The binder covers a mixed surface on a putative bacterial acetyltransferase. Helices supply aromatic and aliphatic side chains, a set of strands carries both acidic and hydrophobic residues, and loops offer further partners for hydrogen bonds. The binder itself is a 63-residue minibinder that meets this surface with its strands, a helix and a C-terminal tail.

Target sequence: MVEHLPKTLATLKEMKQKIDTVSKEQYQEVVEVWEASVRATHHFLKEEDITYFKPLILNTYLDAVTLRCIKDEDQNIVGFLGVAEGNLEMLFIAPKYRGKRIGKTLLDYAINNLGVTKVDVNEQNEQAVGFYKHCGFEVINRSELDSTGKPYPILHMKLKK

Starting binder sequence: EKNYKRVIVKEDPDGRKIILDSISEDGYVLQLVDKNGKVLKERRMNLRQFRKMMRSISGESAQ

Predicted complex (target, then binder):
Amino acid sequence: MVEHLPKTLATLKEMKQKIDTVSKEQYQEVVEVWEASVRATHHFLKEEDITYFKPLILNTYLDAVTLRCIKDEDQNIVGFLGVAEGNLEMLFIAPKYRGKRIGKTLLDYAINNLGVTKVDVNEQNEQAVGFYKHCGFEVINRSELDSTGKPYPILHMKLKK
Amino acid sequence: EKNYKRVIVKEDPDGRKIILDSISEDGYVLQLVDKNGKVLKERRMNLRQFRKMMRSISGESAQ
Repeated sequence: MVEHLPKTLATLKEMKQKIDTVSKEQYQEVVEVWEASVRATHHFLKEEDITYFKPLILNTYLDAVTLRCIKDEDQNIVGFLGVAEGNLEMLFIAPKYRGKRIGKTLLDYAINNLGVTKVDVNEQNEQAVGFYKHCGFEVINRSELDSTGKPYPILHMKLKK
Repeated sequence: EKNYKRVIVKEDPDGRKIILDSISEDGYVLQLVDKNGKVLKERRMNLRQFRKMMRSISGESAQ
């Protein structure tokens, strides 16, 4: 009754959480991870919000940040981050890969290697708020409206130290 | 190197468009234009303002 363990261990070992760079040829794959993640976690958003941001991310925002990713054994991007000027601009995990510490691994890399100290998070995304608090961030300010003027409050968080 | 890019963000059935122009290394213009290309509204942003606009739903998921 030991046949289950070897397969599971091999699969986990092959999914090494190596932090990779992102090339421009991979931007379409990255934005699809963003879209899938947002649809799974931001149920308060309207379809028009997502379709508004997608081309801006694909064509402009990804070029405006430092990108890093984690891939599965088939070389598919399963999570990524974007950083600029000490701010975690993006952190998104493909929905079926949540709960595998990929977000924590990316966040730790961002803090330790990319100088991240700040993140903005939708107040209504309670699981993300809890995640950042668990990782040592605290709320330092709140905006009632998001940066597009919509009634989606933003928590501004900073790493404690 | 500068990346001078014109992005159609949204196009309505009546031909109006929302367009983002990257006009310099850190300069951006968001425009609402009619079907004839006439600019109805515009907002100029630097790179930091552009990133702040994008943070509304893009900088917050680690689920």

At the start, the binder's strands lie against target Y52, L56, N59 and T60. Its helix places F50 and M54 against target Y61, while R48, R51 and R55 face the acidic target residues E85, E89 and D120. Each trial mutates the baseline, the best design so far, and is compared with it. All structures and effects on binding are computed, and none has been tested by experiment.

## Trial 1: R51L

R51L, in the binder's helix, comes out behind the baseline in the prediction. Leucine still rests against target Y61, A84 and E89, but it cannot form arginine's salt bridge to target E85. Binder M54 also loses contact with target I57. The charge at position 51 appears to add something that packing alone does not.

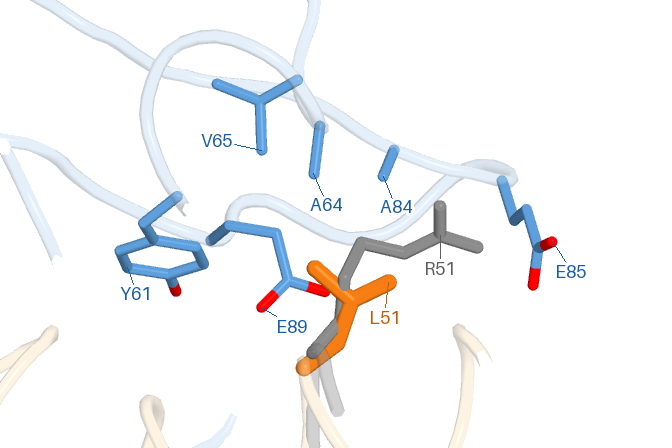
R51L near target Y61, A84, E85 and E89, with the old side chain in gray, the new one in orange and target residues in blue. In every panel, a dashed line is a polar contact in that particular model; the description keeps to bonds found in a majority of the models.

## Trial 2: N3K, R43H, R51I and Q63N

Together, N3K, R43H, R51I and Q63N are strongly disfavored by the calculation, which finds no reliable pose. In the baseline, loop residue N3 has no steady contact, strand residue R43 grazes target S147, and tail residue Q63 leans on target Q127. Removing the bridge from R51 to target E85 is a plausible cause, though this trial does not isolate it.

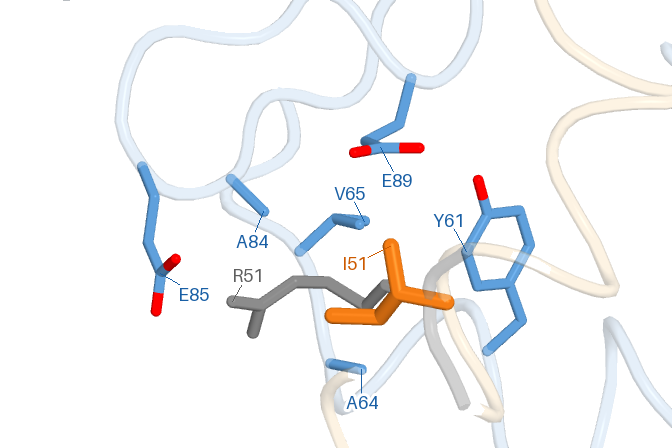
R51I beside target Y61, A84, E85 and E89.

## Trial 3: S61A

S61A, in the binder's tail, comes out level in the prediction. Serine only brushes target L91 and Y132, whereas alanine settles against target A128 and Y132. A methyl group suits these largely nonpolar neighbors, but the new packing brings no clear gain and the baseline keeps serine.

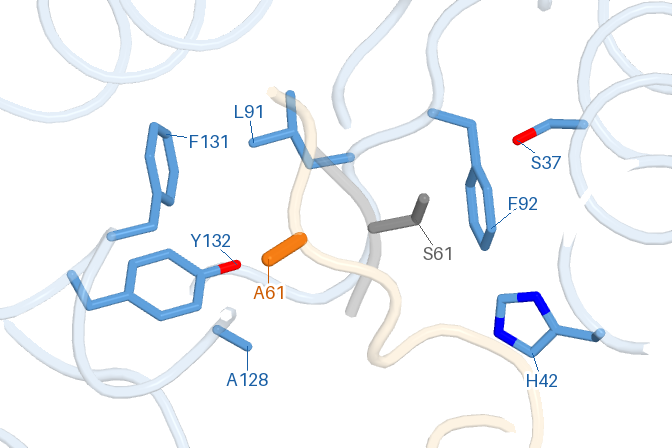
S61A among target L91, A128, F131 and Y132.

## Trial 4: R51Q

R51Q falls far behind in the prediction. The binder can no longer be placed with confidence, so there are no new contacts to inspect. Glutamine can donate hydrogen bonds, but it is neutral and shorter than arginine, which suggests that polarity alone cannot replace the ion pair with target E85.

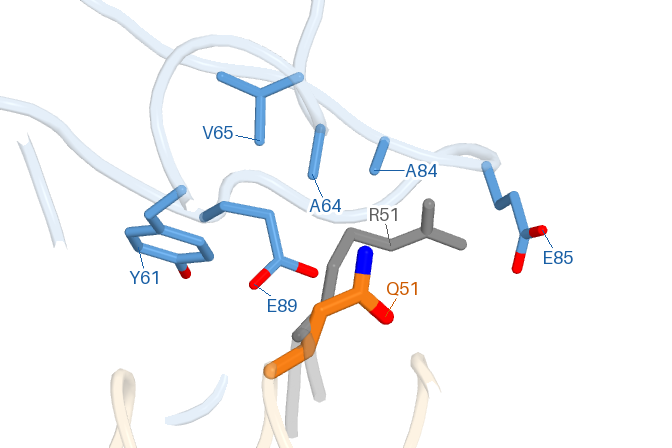
R51Q with target A84, E85 and E89 nearby.

## Trial 5: R51Y

The calculation strongly disfavors R51Y and yields no dependable complex. Tyrosine puts a rigid, uncharged ring where a flexible arginine runs past target Y61 and A84 to reach E85. Leucine, glutamine and tyrosine all lack the positive charge, and leucine may suffer least because it preserves the aliphatic packing.

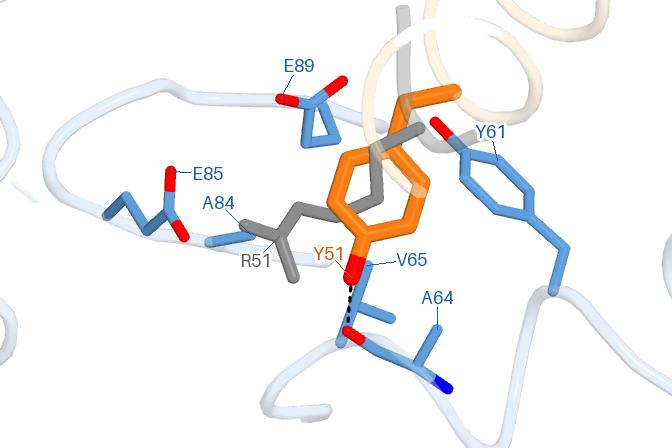
R51Y alongside target Y61, A64, A84 and E85.

## Trial 6: R55L

R55L, a helical turn beyond position 51, comes out far behind in the prediction. The baseline arginine lies along target E89 and forms salt bridges with target E89 and D120. Leucine offers these carboxylates no partner, which probably explains why the model settles on no clear pose.

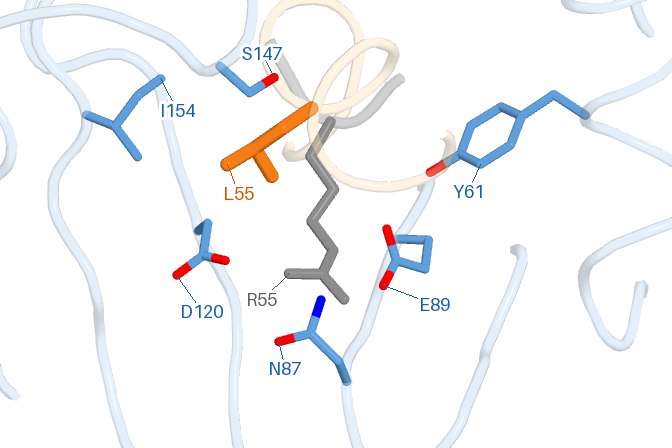
R55L near target N87, E89 and D120.

## Trial 7: R55F

R55F is heavily disfavored by the calculation, and its placement on the target is uncertain. Phenylalanine has more surface for packing than leucine but likewise cannot form salt bridges with target E89 and D120. Extra hydrophobic bulk seems to be no substitute for charge.

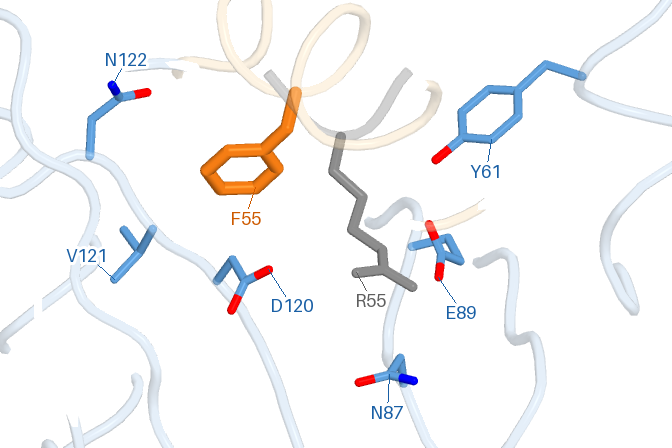
R55F beside target Y61, E89, D120 and N122.

## Trial 8: Y28F, K52L, M54P and E60M

The combination of Y28F, K52L, M54P and E60M lands far behind in the prediction, without a trustworthy pose. In the baseline, Y28 touches target T60, the K52 backbone bonds to target S147, and E60 bonds to target H42. M54 nestles among target F53, L56, I57 and Y61. Proline there could both remove packing and distort the helix, but the effects of the four mutations cannot be separated.

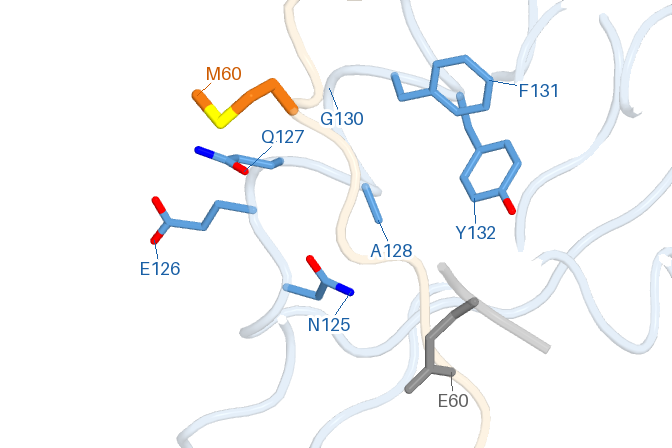
E60M near target N125, Q127, F131 and Y132, with the variant laid onto the earlier design's pose.

## Trial 9: M53E

M53E, in the binder's helix, is disfavored by the calculation. The backbone hydrogen bond to target S147 survives, and glutamate adds contact with target T148, so the contacts do not explain the result. One possibility is the cost of partly shielding a new charge from water.

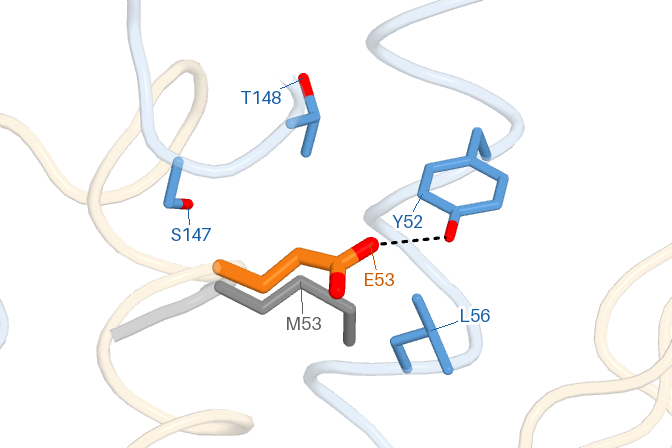
M53E with target Y52, L56, S147 and T148.

## Trial 10: L20Y, R55F, S56D and E60Q

With L20Y, R55F, S56D and E60Q, the design comes out far behind in the prediction, and no convincing complex emerges. Before mutation, strand residue L20 lies on target L56 and T60, S56 touches target D146, and E60 bonds to target H42. Aspartate at position 56 might repel target D146, but R55F alone already produces a large setback.

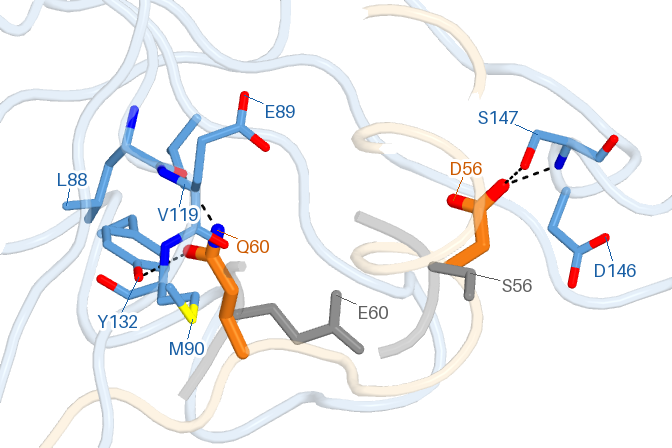
E60Q and S56D with target E89, M90, Y132, D146 and S147.

## Trial 11: K5E, V9A, K52Y and R55Y

The calculation strongly disfavors K5E, V9A, K52Y and R55Y as a set, leaving the pose unresolved. K5E reverses a charge that pairs with target D63, and V9A trims a strand side chain resting on target Y52 and L56. K52Y alters a residue whose backbone bonds to target S147, while R55Y removes the partner of target E89 and D120. Several of these changes could contribute.

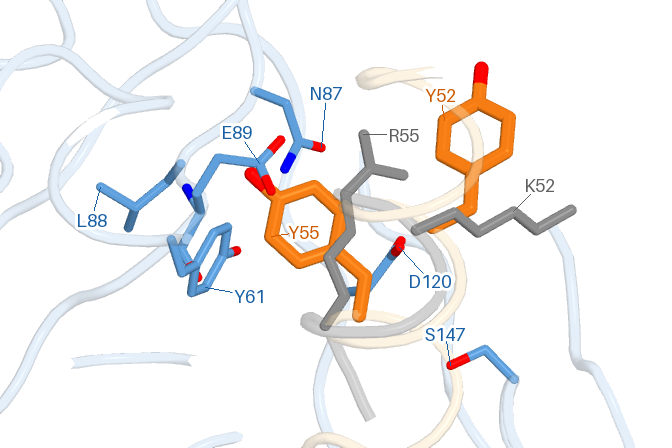
R55Y and K52Y near target E89, D120 and S147, with the variant laid onto the earlier design's pose.

## Trial 12: S58N

S58N, just past the binder's helix, is neither favored nor disfavored by the calculation. Serine's contact with target Y61 gives way to hydrogen bonds from asparagine to the backbone of target L88 and D120. Binder E60 also picks up contact with target T41. The new bonds may only repay the cost of taking polar groups out of water, and the mutation is not kept.

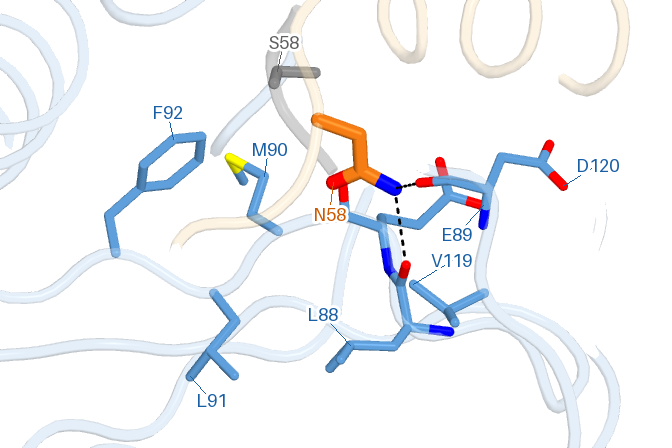
S58N next to target L88, E89, V119 and D120.

## Trial 13: R55Y

On its own, R55Y ends up far behind in the prediction, with no reliable placement. Tyrosine's hydroxyl could bond to a carboxylate, but it apparently cannot stand in for the salt bridges to target E89 and D120. Leucine, phenylalanine and tyrosine all point to a need for arginine's charge and reach.

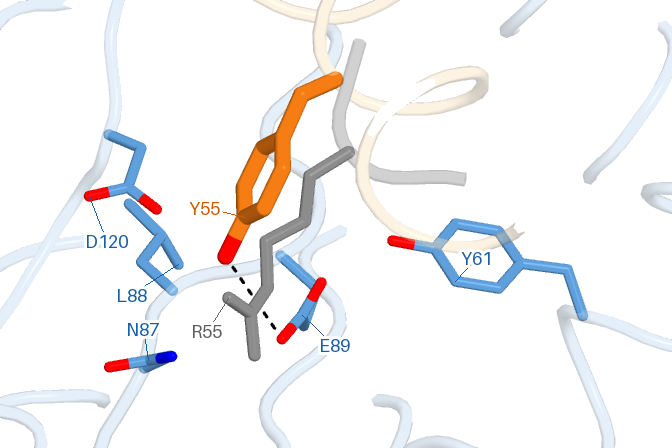
R55Y close to target Y61, N87, E89 and D120.

## Trial 14: M54L

M54L is strongly disfavored by the calculation. Methionine reaches from the binder's helix into the hydrophobic cluster of target F53, L56, I57 and Y61, whereas the leucine variant has no well-defined pose. Both side chains are nonpolar, so shape is the likely issue: leucine is shorter and branched, and may not fit where a flexible methionine does.

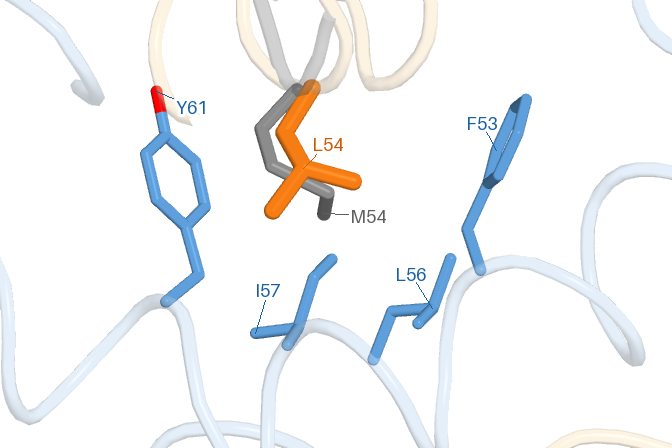
M54L among target F53, L56, I57 and Y61.

## Trial 15: I18D

I18D, in the binder's second strand, comes out ahead in the prediction. Isoleucine simply rests against target Y52, while aspartate keeps that contact and adds a hydrogen bond. Binder K10 also comes to lie against Y52, although binder I57 loses touch with target W34. A carboxylate is a good acceptor for a tyrosine hydroxyl, which may account for the gain. I18D becomes part of the baseline.

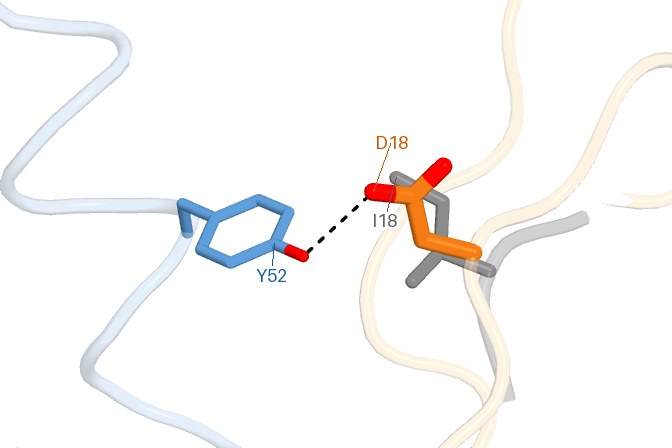
I18D beside target Y52.

## Trial 16: S56T

S56T, at the end of the binder's helix, comes out about even with the new baseline in the prediction. Threonine retains the backbone bond to target N122 and the contact with target D146. It also touches target F53 and bonds to target S147. These additions bring no evident advantage, and serine stays.

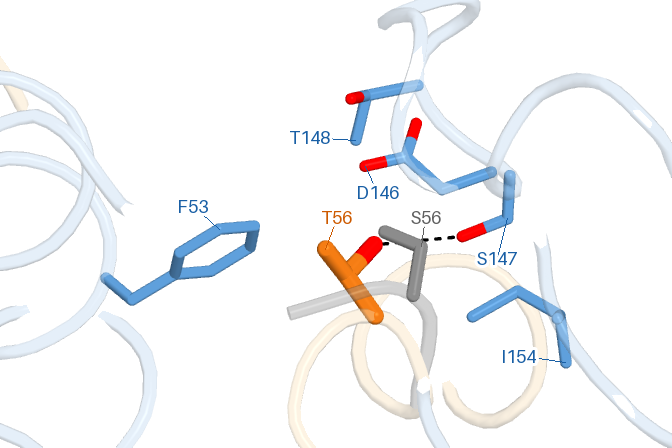
S56T with target F53, D146, S147 and T148.

## Trial 17: V9I, M53W, S58A and E60M

V9I, M53W, S58A and E60M are together favored by the calculation, and the pose shifts. Binder I9 covers target Y52 and L56 as valine does. W53 keeps the backbone bond to target S147 and adds packing against target L56 and S147. Position 58, only loosely engaged as serine in the baseline, now bonds through its backbone to target D146 and touches target Y152.

Position 60 changes its surroundings entirely. Glutamate in the baseline lies by target L91, N125 and Y132, whereas methionine enters the cluster of target W34, F53, I57 and Y61. Elsewhere, binder F50 and R51 gain contact with target A64, while R51 leaves target Y61, M54 leaves target F53, and K52 gives up its bond to target S147. Burying more nonpolar surface plausibly helps, but no single mutation can be credited. All four join I18D in the baseline.

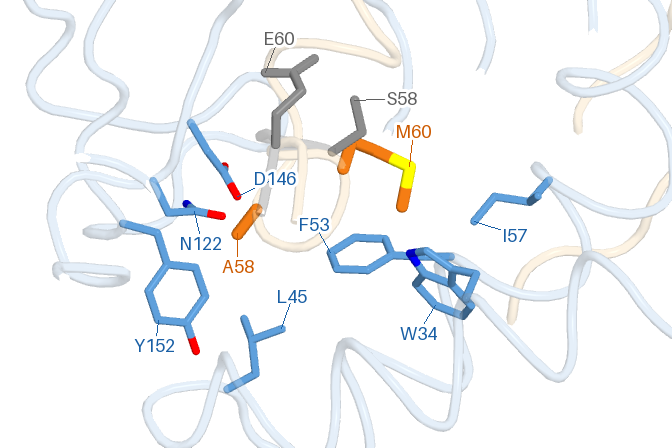
E60M and S58A with target W34, F53, I57, D146 and Y152, with the old binder laid onto the new pose.

## Trial 18: V7A, Y28I, R51Y and M60Y

V7A, Y28I, R51Y and M60Y put the design far behind in the prediction, with no credible pose. The strand mutations shrink V7, which rests on target P55 and N59, and Y28, which touches target T60. Tyrosine may also be too rigid for the space that M60 occupies. However, R51Y removes the bridge to target E85 and is strongly disfavored alone in trial 5, so the other mutations cannot be judged individually.

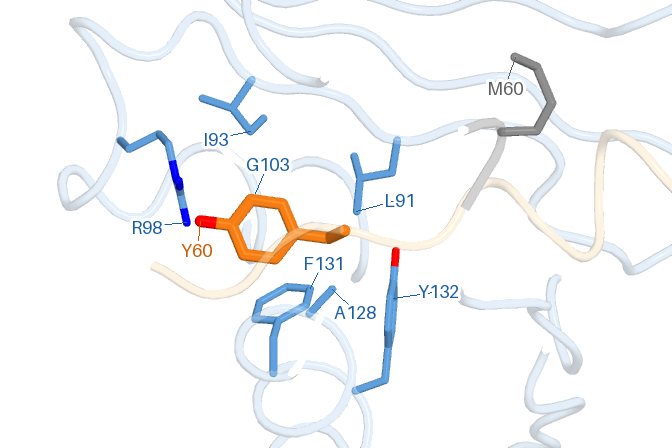
M60Y near target L91, A128, F131 and Y132, with the variant laid onto the earlier design's pose.

## Trial 19: F50Y, I57Y, M60V and A62S

The calculation disfavors the set of F50Y, I57Y, M60V and A62S, and the binder shifts on the target. Binder Y50 bonds to target T60 but lacks phenylalanine's contacts with target Y61 and A64. Binder Y57 adds contacts with target L45 and D49 and a backbone bond to target W34. V60 sits outside the cluster that methionine fills, and S62 loses alanine's packing against target L91 and Y132. The lost hydrophobic contacts may collectively outweigh the gains, and the baseline stands.

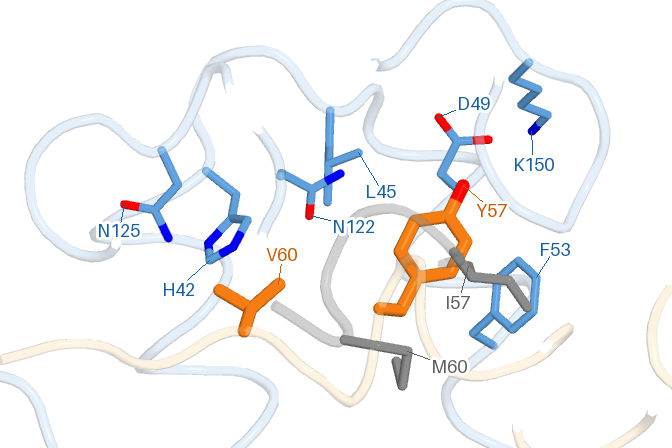
M60V and I57Y near target H42, L45, D49 and F53, with the old binder laid onto the new pose.

## The final design and what the target wants

The best design carries V9I, I18D, M53W, S58A and E60M, and it comes out far ahead of the starting design in the prediction.

Final binder sequence: EKNYKRVIIKEDPDGRKDILDSISEDGYVLQLVDKNGKVLKERRMNLRQFRKWMRSIAGMSAQ

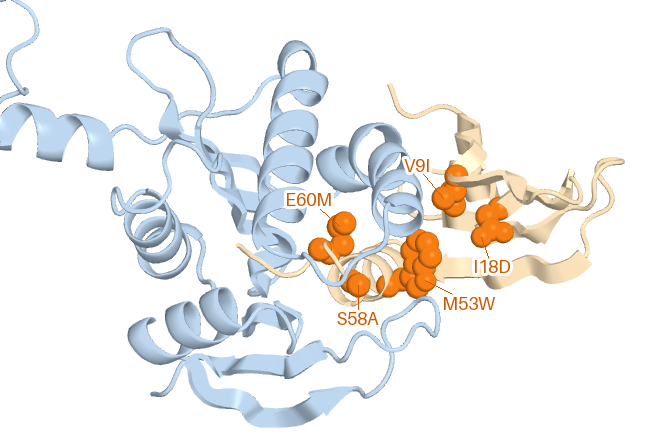
The whole final complex, with the target in pale blue, the binder in pale orange and the side chains that differ from the start as orange spheres.

The predictions favor long, positively charged side chains facing the target's acidic patch: binder R51 for target E85, and binder R55 for target E89 and D120. They also favor a flexible methionine at binder position 54, against target L56 and Y61. At position 18, aspartate is preferred to isoleucine, probably because it can hydrogen-bond to target Y52.

Binder I9, W53, A58 and M60 are favored as a group, with tryptophan on target L56, alanine by target D146 and Y152, and methionine among target W34, F53, I57 and Y61. Binder K5, L20 and F50 add further charge pairing and packing in the model, though none is varied alone.

The changes to avoid, according to the predictions, are neutral replacements for R51 or R55, leucine at position 54 and glutamate at position 53. Extra contacts alone do not ensure stronger predicted binding, as S56T, S58N and S61A show. The favored binder keeps its arginines paired with the acidic patch and meets the hydrophobic helices with nonpolar side chains of matching shape.